Designing an antibody against a ribosomal subunit interface protein

A phenylalanine on a helix gave this site its most distinctive feature, a large aromatic ring in a neighbourhood of histidines, acidic residues and a loop tryptophan. The target was a ribosomal subunit interface protein from Betaproteobacteria, and the binder an antibody Fv with heavy (HC) and light (LC) chains, each numbered sequentially. All structures and binding effects here were computed, not measured, and may be mistaken.

Target sequence: MKIDIRSQGITVSDDLREHIERCVNFGLDWAEHDVDRIVVSLSDINGPRGGNDKRCHLRIPLSRMRDVVIEEVACDLQAAIAHAVDRAAGSLERSLSRQREFGPTPVFSAEE

Starting binder: VH: QVQLVQSGAEVKKPGASVKVSCKASGYTFTDDDINWVRQAPGQGLEWMGNIDPEDGETNYNEKFKNRVTMTRDTSTSTVYMELSSLRSEDTAVYYCARYPHRYHDYWGQGTLVTVSS VL: DIVMTQSPDSLAVSLGERATINCKSSQSSRLSRRTRDYITWYQQKPGQPPKLLIYWVFVRHSGVPDRFSGSGSGTDFTLTISSLQAEDVAVYYCQNAGVLPFTFGGGTKVEIK

Structure prediction before any mutation:
């Protein structure tokens, strides 16, 4: 599973990259046979004003169904990333369950 | 900004019931489950159950299933935990805690319930 | 029910030294196809509610100092305090926060030696 990290107005440090990779592996490793690539786009939407100003946009390209697209905004970037992965995992589980009813046998969390 | 504020301490006799409130603020109340956890004096933490404030669905620890009821009032952003048929071993501090993404991030201040004859 | 077993029950560590707390679950989530362990760590000081430190085994909650870290997989999980400070004197709890019922470990009291 490949992780493509993009950013706007945010420096992607080694620590931040490690956090993204650990969150994606923790939340989405169960779907490694259904997911080739994950796109993580990070931005700072309010600049130095603070508040809920860190954005994580997470897209999972899928070949036989709609892409999973999640956007999270939080005051803290590590939280926005973790929350986006959590929501993406849930959304992906639901999509793969639907495909199992009508298509090839996918891996999905309902059987775990 | 997230805050959970609980009702005050209570003293009860065995056999009575207690109802503890937990008022949430600083976030969208219906977004996240609220869990109840108790701690007897000098002891560890014990999960009692939870409630989804959006639809009122509950899960109870089997130990308490016949004695506990959790409810919510979305108009006041408040959850309630009622424990009936109180015994002396129910003396504890009762906490509410928010459960957004499979962890408990913000906790109420705790409500001491003392059960004594 | 998943039983969470913490060790040691108490731990005395010199200021600035490493403290290590272990937590073992009675069942691996490997029986689940998701293989996700939602292990959470809390710090509790006398008269206070628990405070979230680490969730999802390794994710540090906002505002938690870098000296706190979590690790583990399967049934074996660890909280590490890399350089113990005076303010870290507390009881620490692990929790299964993924599979109902959300059971806690028995706690580990950390003191300065």
């Amino acid at each position: 599973m490949k992780i493509d990290i993009r950013s706007q107005g945010i420096t992607v440090s080694d620590d931040l990259r490690e956090h993204i990779e650990r969150c994606v592996n923790f939340g989405l490793d169960w779907a490694e046979h259904d997911v080739d690539r994950i796109v993580v786009s990070l931005s700072d939407i309010n600049g130095p004003r603070g508040g809920n100003d860190k954005r994580c946009h997470l897209r999972i390209p899928l070949s036989r169904m709609r892409d999973v697209v999640i956007e999270e905004v939080a005051c803290d970037l590590q939280a926005a990333i973790a929350h986006a992965v959590d929501r993406a995992a849930g959304s992906l589980e639901r999509s793969l369950s639907r495909q199992r009813e009508f298509g090839p046998t996918p891996v999905f969390s309902a059987e775990e | 900004q997230v805050q959970l504020v609980q009702s005050g301490a209570e003293v009860k006799k065995p056999g009575a019931s207690v109802k503890v409130s937990c008022k949430a603020s600083g976030y969208t109340f219906t977004d996240d489950d609220i869990n109840w956890v108790r701690q007897a004096p000098g002891q560890g933490l014990e999960w009692m159950g939870n409630i989804d404030p959006e639809d009122g669905e509950t899960n109870y620890n089997e130990k308490f299933k016949n004695r506990v009821t959790m409810t919510r009032d979305t108009s006041t952003s408040t959850v309630y935990m009622e424990l009936s048929s109180l015994r002396s071993e129910d003396t504890a501090v009762y906490y509410c805690a928010r459960y957004p993404h499979r962890y408990h991030d913000y906790w109420g201040q705790g409500t001491l319930v003392t059960v004594s004859s | 029910d998943i039983v969470m077993t913490q060790s040691p029950d108490s731990l005395a560590v010199s200021l600035g030294e490493r403290a290590t707390i272990n937590c073992k679950s009675s069942q691996s989530s490997r029986l689940s196809r998701r293989t996700r362990d939602y292990i959470t760590w809390y710090q509790q000081k006398p008269g206070q509610p628990p405070k979230l430190l680490i969730y999802w085994v390794f994710v540090r909650h906002s505002g938690v100092p870098d000296r706190f870290s979590g690790s583990g997989s399967g049934t074996d999980f660890t909280l590490t305090i890399s350089s113990l400070q005076a303010e870290d004197v507390a009881v620490y709890y692990c929790q299964n926060a993924g599979v109902l019922p959300f059971t806690f470990g028995g706690g580990t009291k950390v003191e300065i030696k």

At the start, LC CDR-L1 and CDR-L2 met at that phenylalanine, target Phe26, with L1 extending to target Trp30 and Glu93 and L2 to target His19 and Ala82. HC CDR-H3 lay against target His83 and Asp86. Each trial mutated the incumbent, the best design so far, and was compared with it.

The first trial was LC p.Arg36Gly in CDR-L1. The arginine lay against target Phe26, Gly27 and Trp30 and hydrogen-bonded to the Gly27 backbone. The bottom line was poorer predicted binding. The binder shifted, and the glycine made only a backbone hydrogen bond to target Phe26, which probably could not replace the packing of a long side chain.

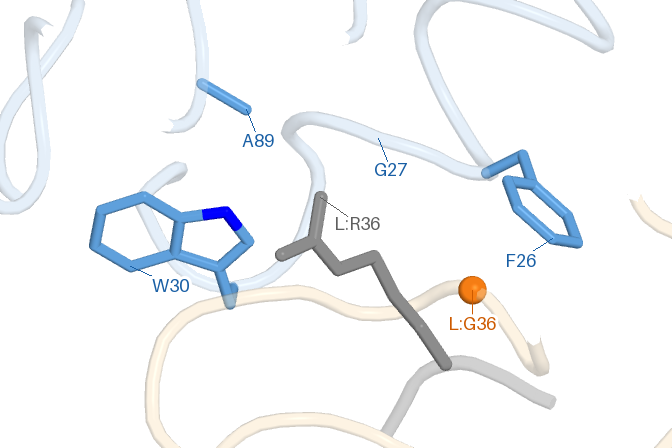
LC p.Arg36Gly is shown near target Phe26, Gly27 and Trp30, with the old side chain gray, the new residue orange and the target's residues blue. Dashes in these pictures mark polar contacts in a single prediction; only those that persist from model to model count as bonds in the text.

LC p.Arg36Tyr put a ring in place of the same arginine and its contacts. Introducing it brought a decline in predicted binding. The tyrosine touched target Phe26, Gly27 and Asp86, but the binder moved, HC His101 and Tyr103 left target His83, and LC Tyr38 left target Phe26. Bulk alone apparently did not substitute for arginine's flexible reach and hydrogen bonding.

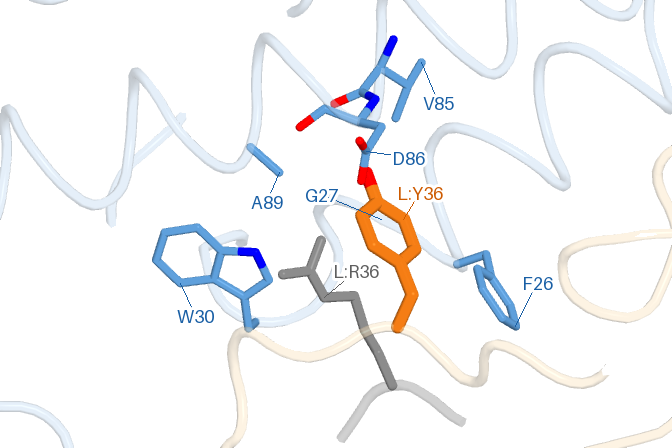
LC p.Arg36Tyr is shown with target Phe26, Gly27, Trp30 and Asp86.

The next trial combined LC p.Ser32His and p.Arg34Tyr in CDR-L1 with p.Phe58Gly in CDR-L2. Ser32 had no stable contact, Arg34 rested on target Trp30 and formed a salt bridge with Glu93, and Phe58 covered target Arg22, Cys23 and Phe26. Together they made predicted binding much weaker. No reliable complex emerged. Losing either the charge or the ring could have mattered, but the effects could not be separated.

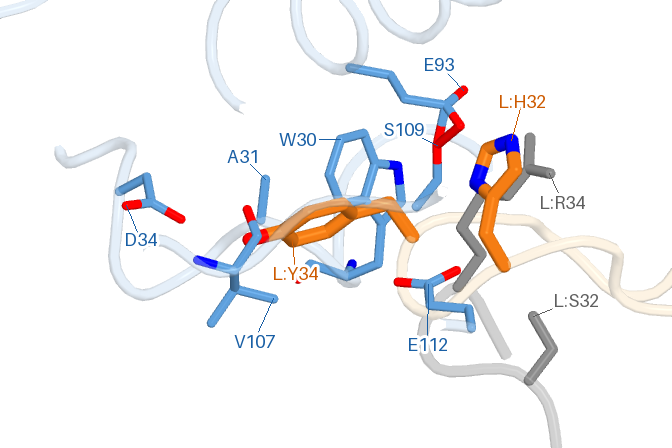
LC p.Arg34Tyr and p.Ser32His are laid onto the earlier design's pose near target Trp30 and Glu93.

LC p.Leu31Gly, p.Ser32Asn and p.Phe58Tyr changed two CDR-L1 residues without steady contacts and the ring beside target Arg22, Cys23 and Phe26. The variant was predicted to be far less able to bind. Its placement on the target was uncertain. A looser loop or a poorly accommodated hydroxyl might have been responsible, though neither was tested alone.

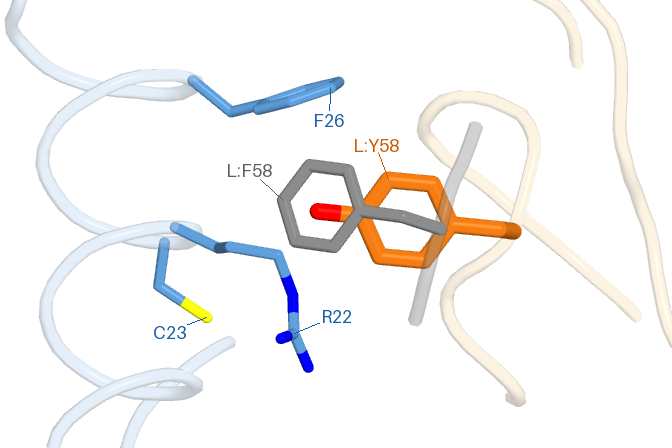
LC p.Phe58Tyr is shown with target Arg22, Cys23 and Phe26.

LC p.Arg34Ser shortened the side chain that touched target Trp30 and paired with Glu93. The predicted result was poorer binding. Serine still touched both and hydrogen-bonded to Glu93, but the binder shifted. LC Arg36 gained a salt bridge to target Asp86, while CDR-H3 lost target His83 and LC Tyr38 lost target Phe26. A short, neutral donor seemed an inadequate replacement for the charge.

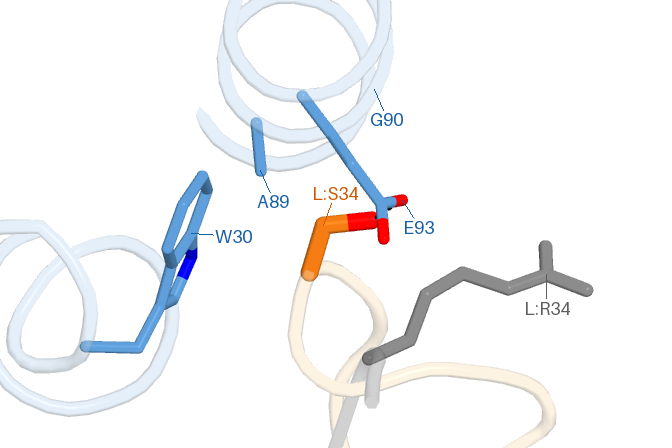
LC p.Arg34Ser is shown near target Trp30 and Glu93, with the old binder laid onto the new pose.

HC p.Asp32Ser in CDR-H1 came together with LC p.Leu31Pro and p.Asp37Leu in CDR-L1. Of the old residues, only LC Asp37 reached the target, grazing Phe26. The combination improved predicted binding, and all three mutations entered the incumbent. The proline brushed target Asp29 and Trp30, while the serine and leucine made no steady contact. In a shifted pose, HC His101 reached target Arg87 and LC Arg33 formed a salt bridge with target Asp86. A stiffer loop, or less negative charge near an acidic patch, may have helped, but no single mutation could be credited.

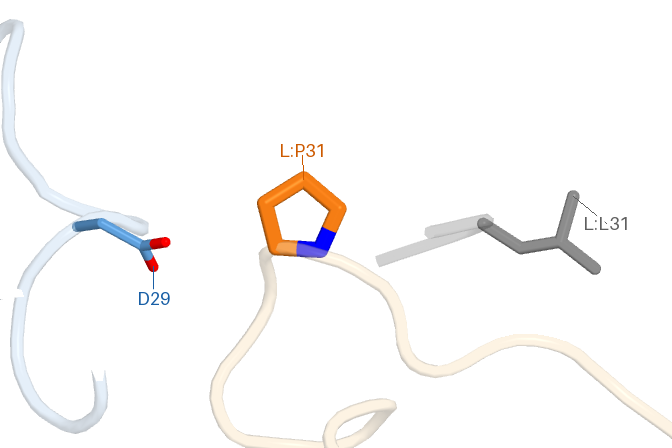
LC p.Leu31Pro is shown near target Asp29, with the old binder laid onto the new pose.

LC p.Arg34Leu replaced an arginine that by now only skimmed target Glu93. It made modelled binding weaker. Leucine skimmed the same residue, but hydrogen bonds disappeared between HC His101 and target Asp86 and between LC Ser62 and target Asp76. As with serine, the result suggested that positive charge near Glu93 was useful, even without close contact.

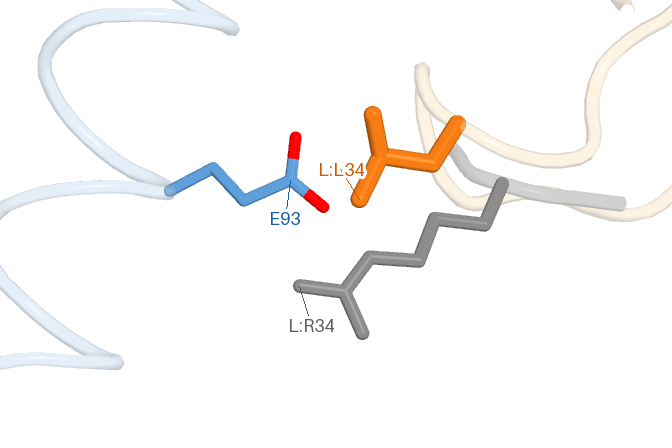
LC p.Arg34Leu is shown beside target Glu93.

LC p.Val59Ile added a carbon to the CDR-L2 residue resting on target His19. This variant was expected to bind better and became the incumbent. Isoleucine stayed on His19, perhaps covering its ring more fully. The contacts did not clearly explain the gain, since LC Arg33 lost its salt bridge to target Glu93 and LC Tyr55 eased away from target Ala82.

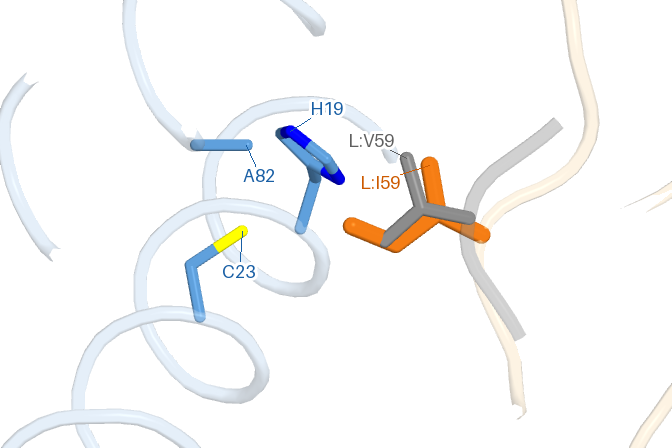
LC p.Val59Ile is shown with target His19, Cys23 and Ala82.

LC p.Arg60Tyr altered a CDR-L2 residue in glancing contact with target Gln78. The bottom line was much poorer predicted binding. Tyrosine made the same faint contact, so the contacts left the loss unexplained.

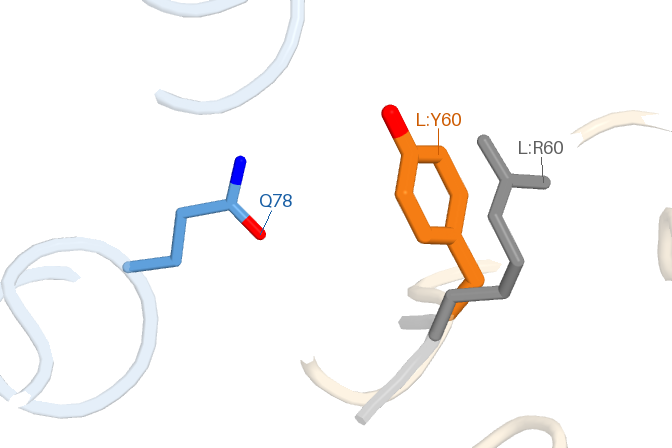
LC p.Arg60Tyr is shown beside target Gln78.

LC p.Tyr55His changed the framework residue just before CDR-L2, which lightly touched target Gln78, Ala79 and Ala82. With it came a steep decline in predicted binding. Histidine found no steady contact and the binder shifted, bringing LC Trp56 onto target Cys23. The larger, less polar tyrosine may have helped seat the neighbouring loop.

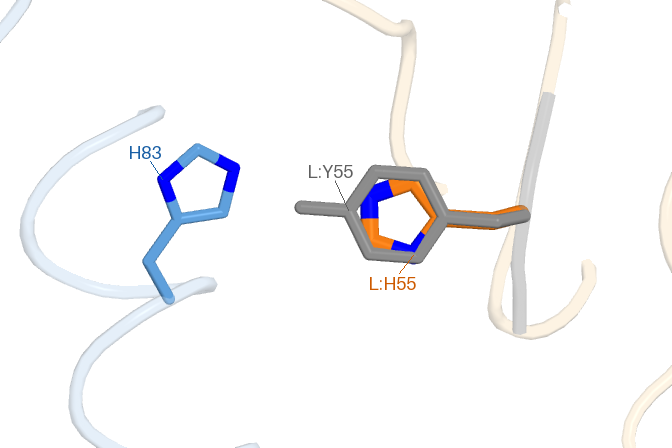
LC p.Tyr55His is shown near target His83, with the old binder laid onto the new pose.

LC p.Phe58Arg exchanged the ring lying on target Arg22 and Phe26 for a charged chain. It made computed binding much weaker. The new arginine only grazed target Arg22, and LC Ile59 moved from target His19 to Arg22 and Cys23. The likely costs were lost aromatic packing and a positive charge placed beside another.

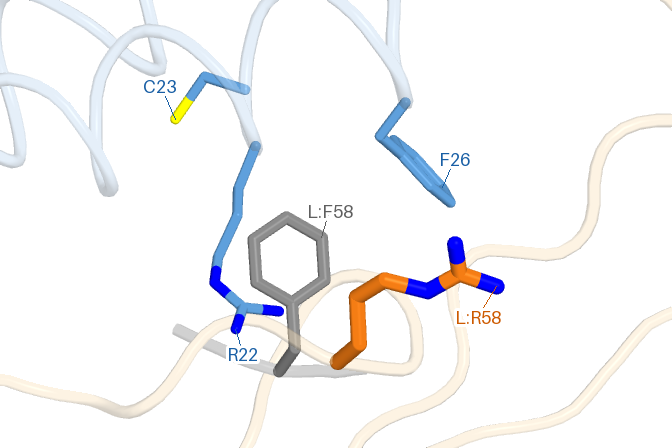
LC p.Phe58Arg is shown with target Arg22, Cys23 and Phe26.

LC p.Trp56Val shrank the CDR-L2 residue that spanned target Phe26, Ala82, His83 and Asp86. The binder was predicted to be far less able to bind. It could no longer be placed with confidence. Valine was presumably too small to bridge the two helices as the broad indole ring had.

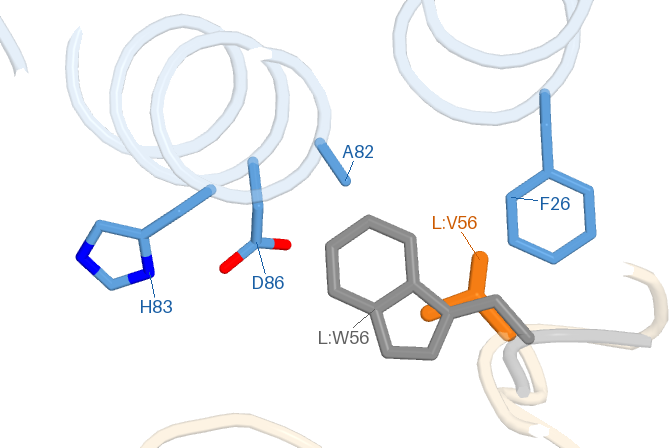
LC p.Trp56Val is shown with target Phe26, Ala82, His83 and Asp86.

LC p.Arg33His replaced a CDR-L1 arginine that lay along target Asp86, Ala89 and Gly90, bonded to both the backbone and carboxylate of Asp86, and sat near target Arg94. Predicted binding was essentially unaffected, and the incumbent stayed. Histidine hydrogen-bonded to both parts of Asp86 and still touched Gly90. Relief of repulsion from Arg94 may have offset the lost salt bridge.

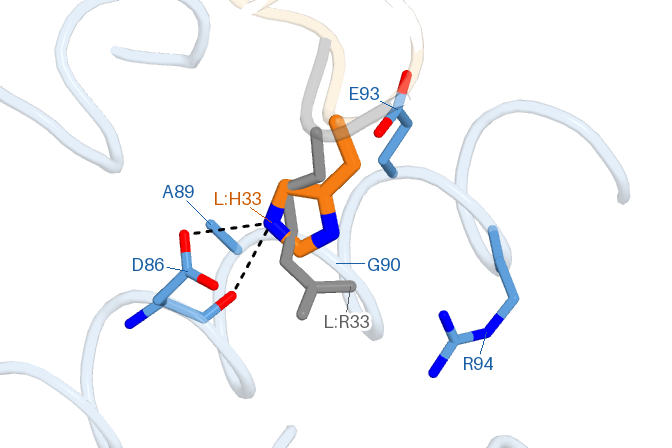
LC p.Arg33His is shown with target Asp86, Ala89, Gly90 and Arg94.

HC p.Pro100Val changed a CDR-H3 proline that just reached target His83. Introducing it gave a large improvement in predicted binding, and it joined the incumbent. Valine itself made no steady contact, but the binder shifted, LC Arg33 regained its salt bridge to target Glu93, and LC Trp56 settled against target Cys23. The benefit was probably indirect, as removing proline's backbone constraint could have let the loop sit differently.

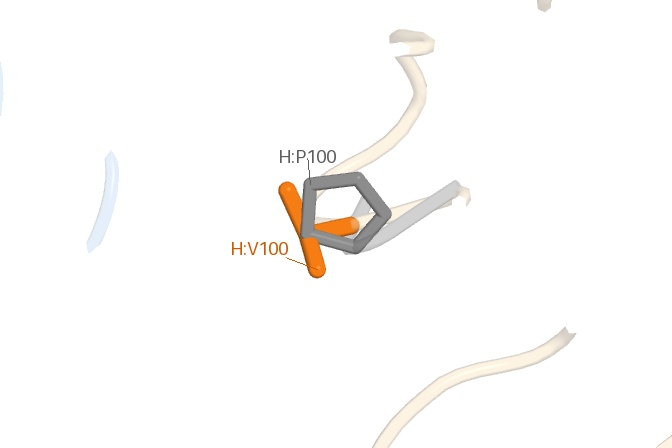
HC p.Pro100Val is shown with the old binder laid onto the new pose and no target residue close enough to draw.

LC p.Tyr55Ala removed the framework ring, which now brushed target Ala79 and Ala82. It made predicted binding much weaker. Alanine had no steady contact, HC Arg102 lost its salt bridge to target Asp86, and LC Phe58 left target Cys23. Like the histidine result, this suggested that tyrosine supported the surrounding interface.

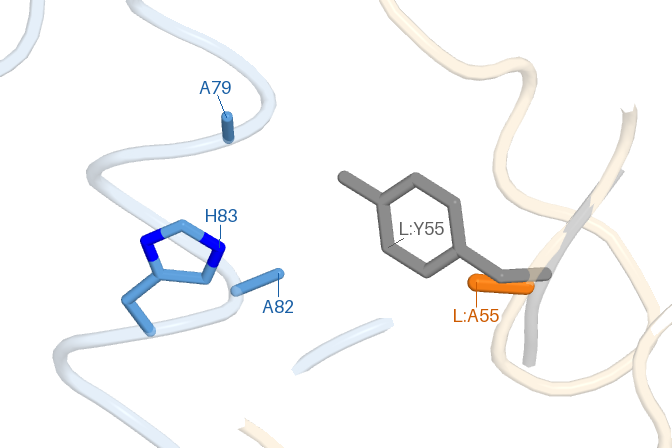
LC p.Tyr55Ala is shown with target Ala79, Ala82 and His83.

HC p.Arg102Gln and p.Tyr103Ser in CDR-H3 were combined with LC p.Arg34Thr. The old residues formed, respectively, a salt bridge to target Asp86, a hydrogen bond to target His83 and a salt bridge to target Glu93. The variant was expected to be far less able to bind. Glutamine and threonine only grazed their partners, and serine made no steady contact, although LC Tyr55 picked up a hydrogen bond to target His83. The lost polar interactions were the likely cause, in unknown proportions.

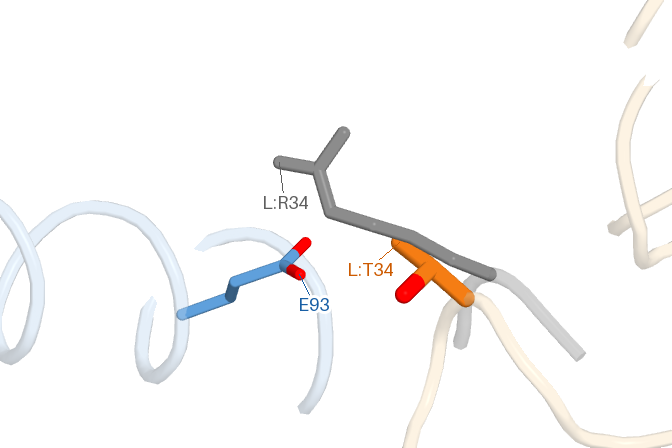
LC p.Arg34Thr is shown beside target Glu93.

The best design overall therefore carried HC p.Asp32Ser and p.Pro100Val with LC p.Leu31Pro, p.Asp37Leu and p.Val59Ile. It was predicted to bind far better than the start, with a confidently modelled interface.

Final binder: VH: QVQLVQSGAEVKKPGASVKVSCKASGYTFTDSDINWVRQAPGQGLEWMGNIDPEDGETNYNEKFKNRVTMTRDTSTSTVYMELSSLRSEDTAVYYCARYVHRYHDYWGQGTLVTVSS VL: DIVMTQSPDSLAVSLGERATINCKSSQSSRPSRRTRLYITWYQQKPGQPPKLLIYWVFIRHSGVPDRFSGSGSGTDFTLTISSLQAEDVAVYYCQNAGVLPFTFGGGTKVEIK

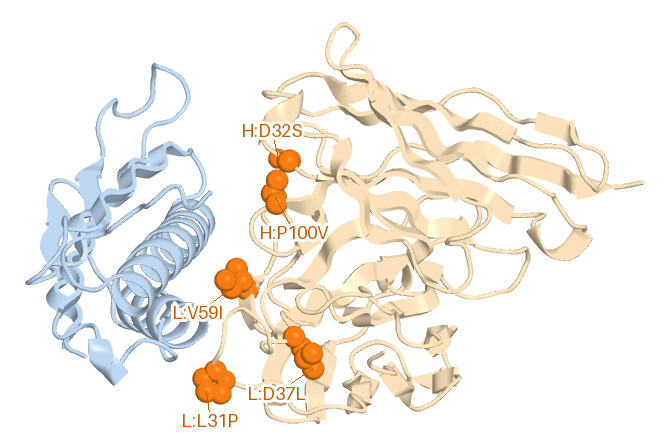
The final complex is shown with the target pale blue, the binder pale orange and the side chains that differ from the start as orange spheres.

The predictions favored large aromatic side chains around target Phe26, with LC Trp56 bridging to target Ala82 and Asp86, LC Phe58 covering target Arg22 and Cys23, and LC Tyr55 alongside. Target His19 was better served by isoleucine than valine at LC position 59. LC Arg36, which finally touched target Phe26 and paired with Asp29, was preferred to glycine or tyrosine.

Around target Asp86 and Glu93, the predictions favored positive charges and hydrogen-bond donors. LC Arg34 addressed Glu93, HC His101 and Arg102 addressed Asp86, and HC Tyr103 bonded to neighbouring His83. LC position 33 accepted arginine or histidine, and HC position 100 did better with valine than proline. The changes to avoid were shrinking the aromatics, placing arginine against target Arg22, neutralizing LC Arg34, and assuming that lightly touching residues such as LC Tyr55 and Arg60 were free to vary.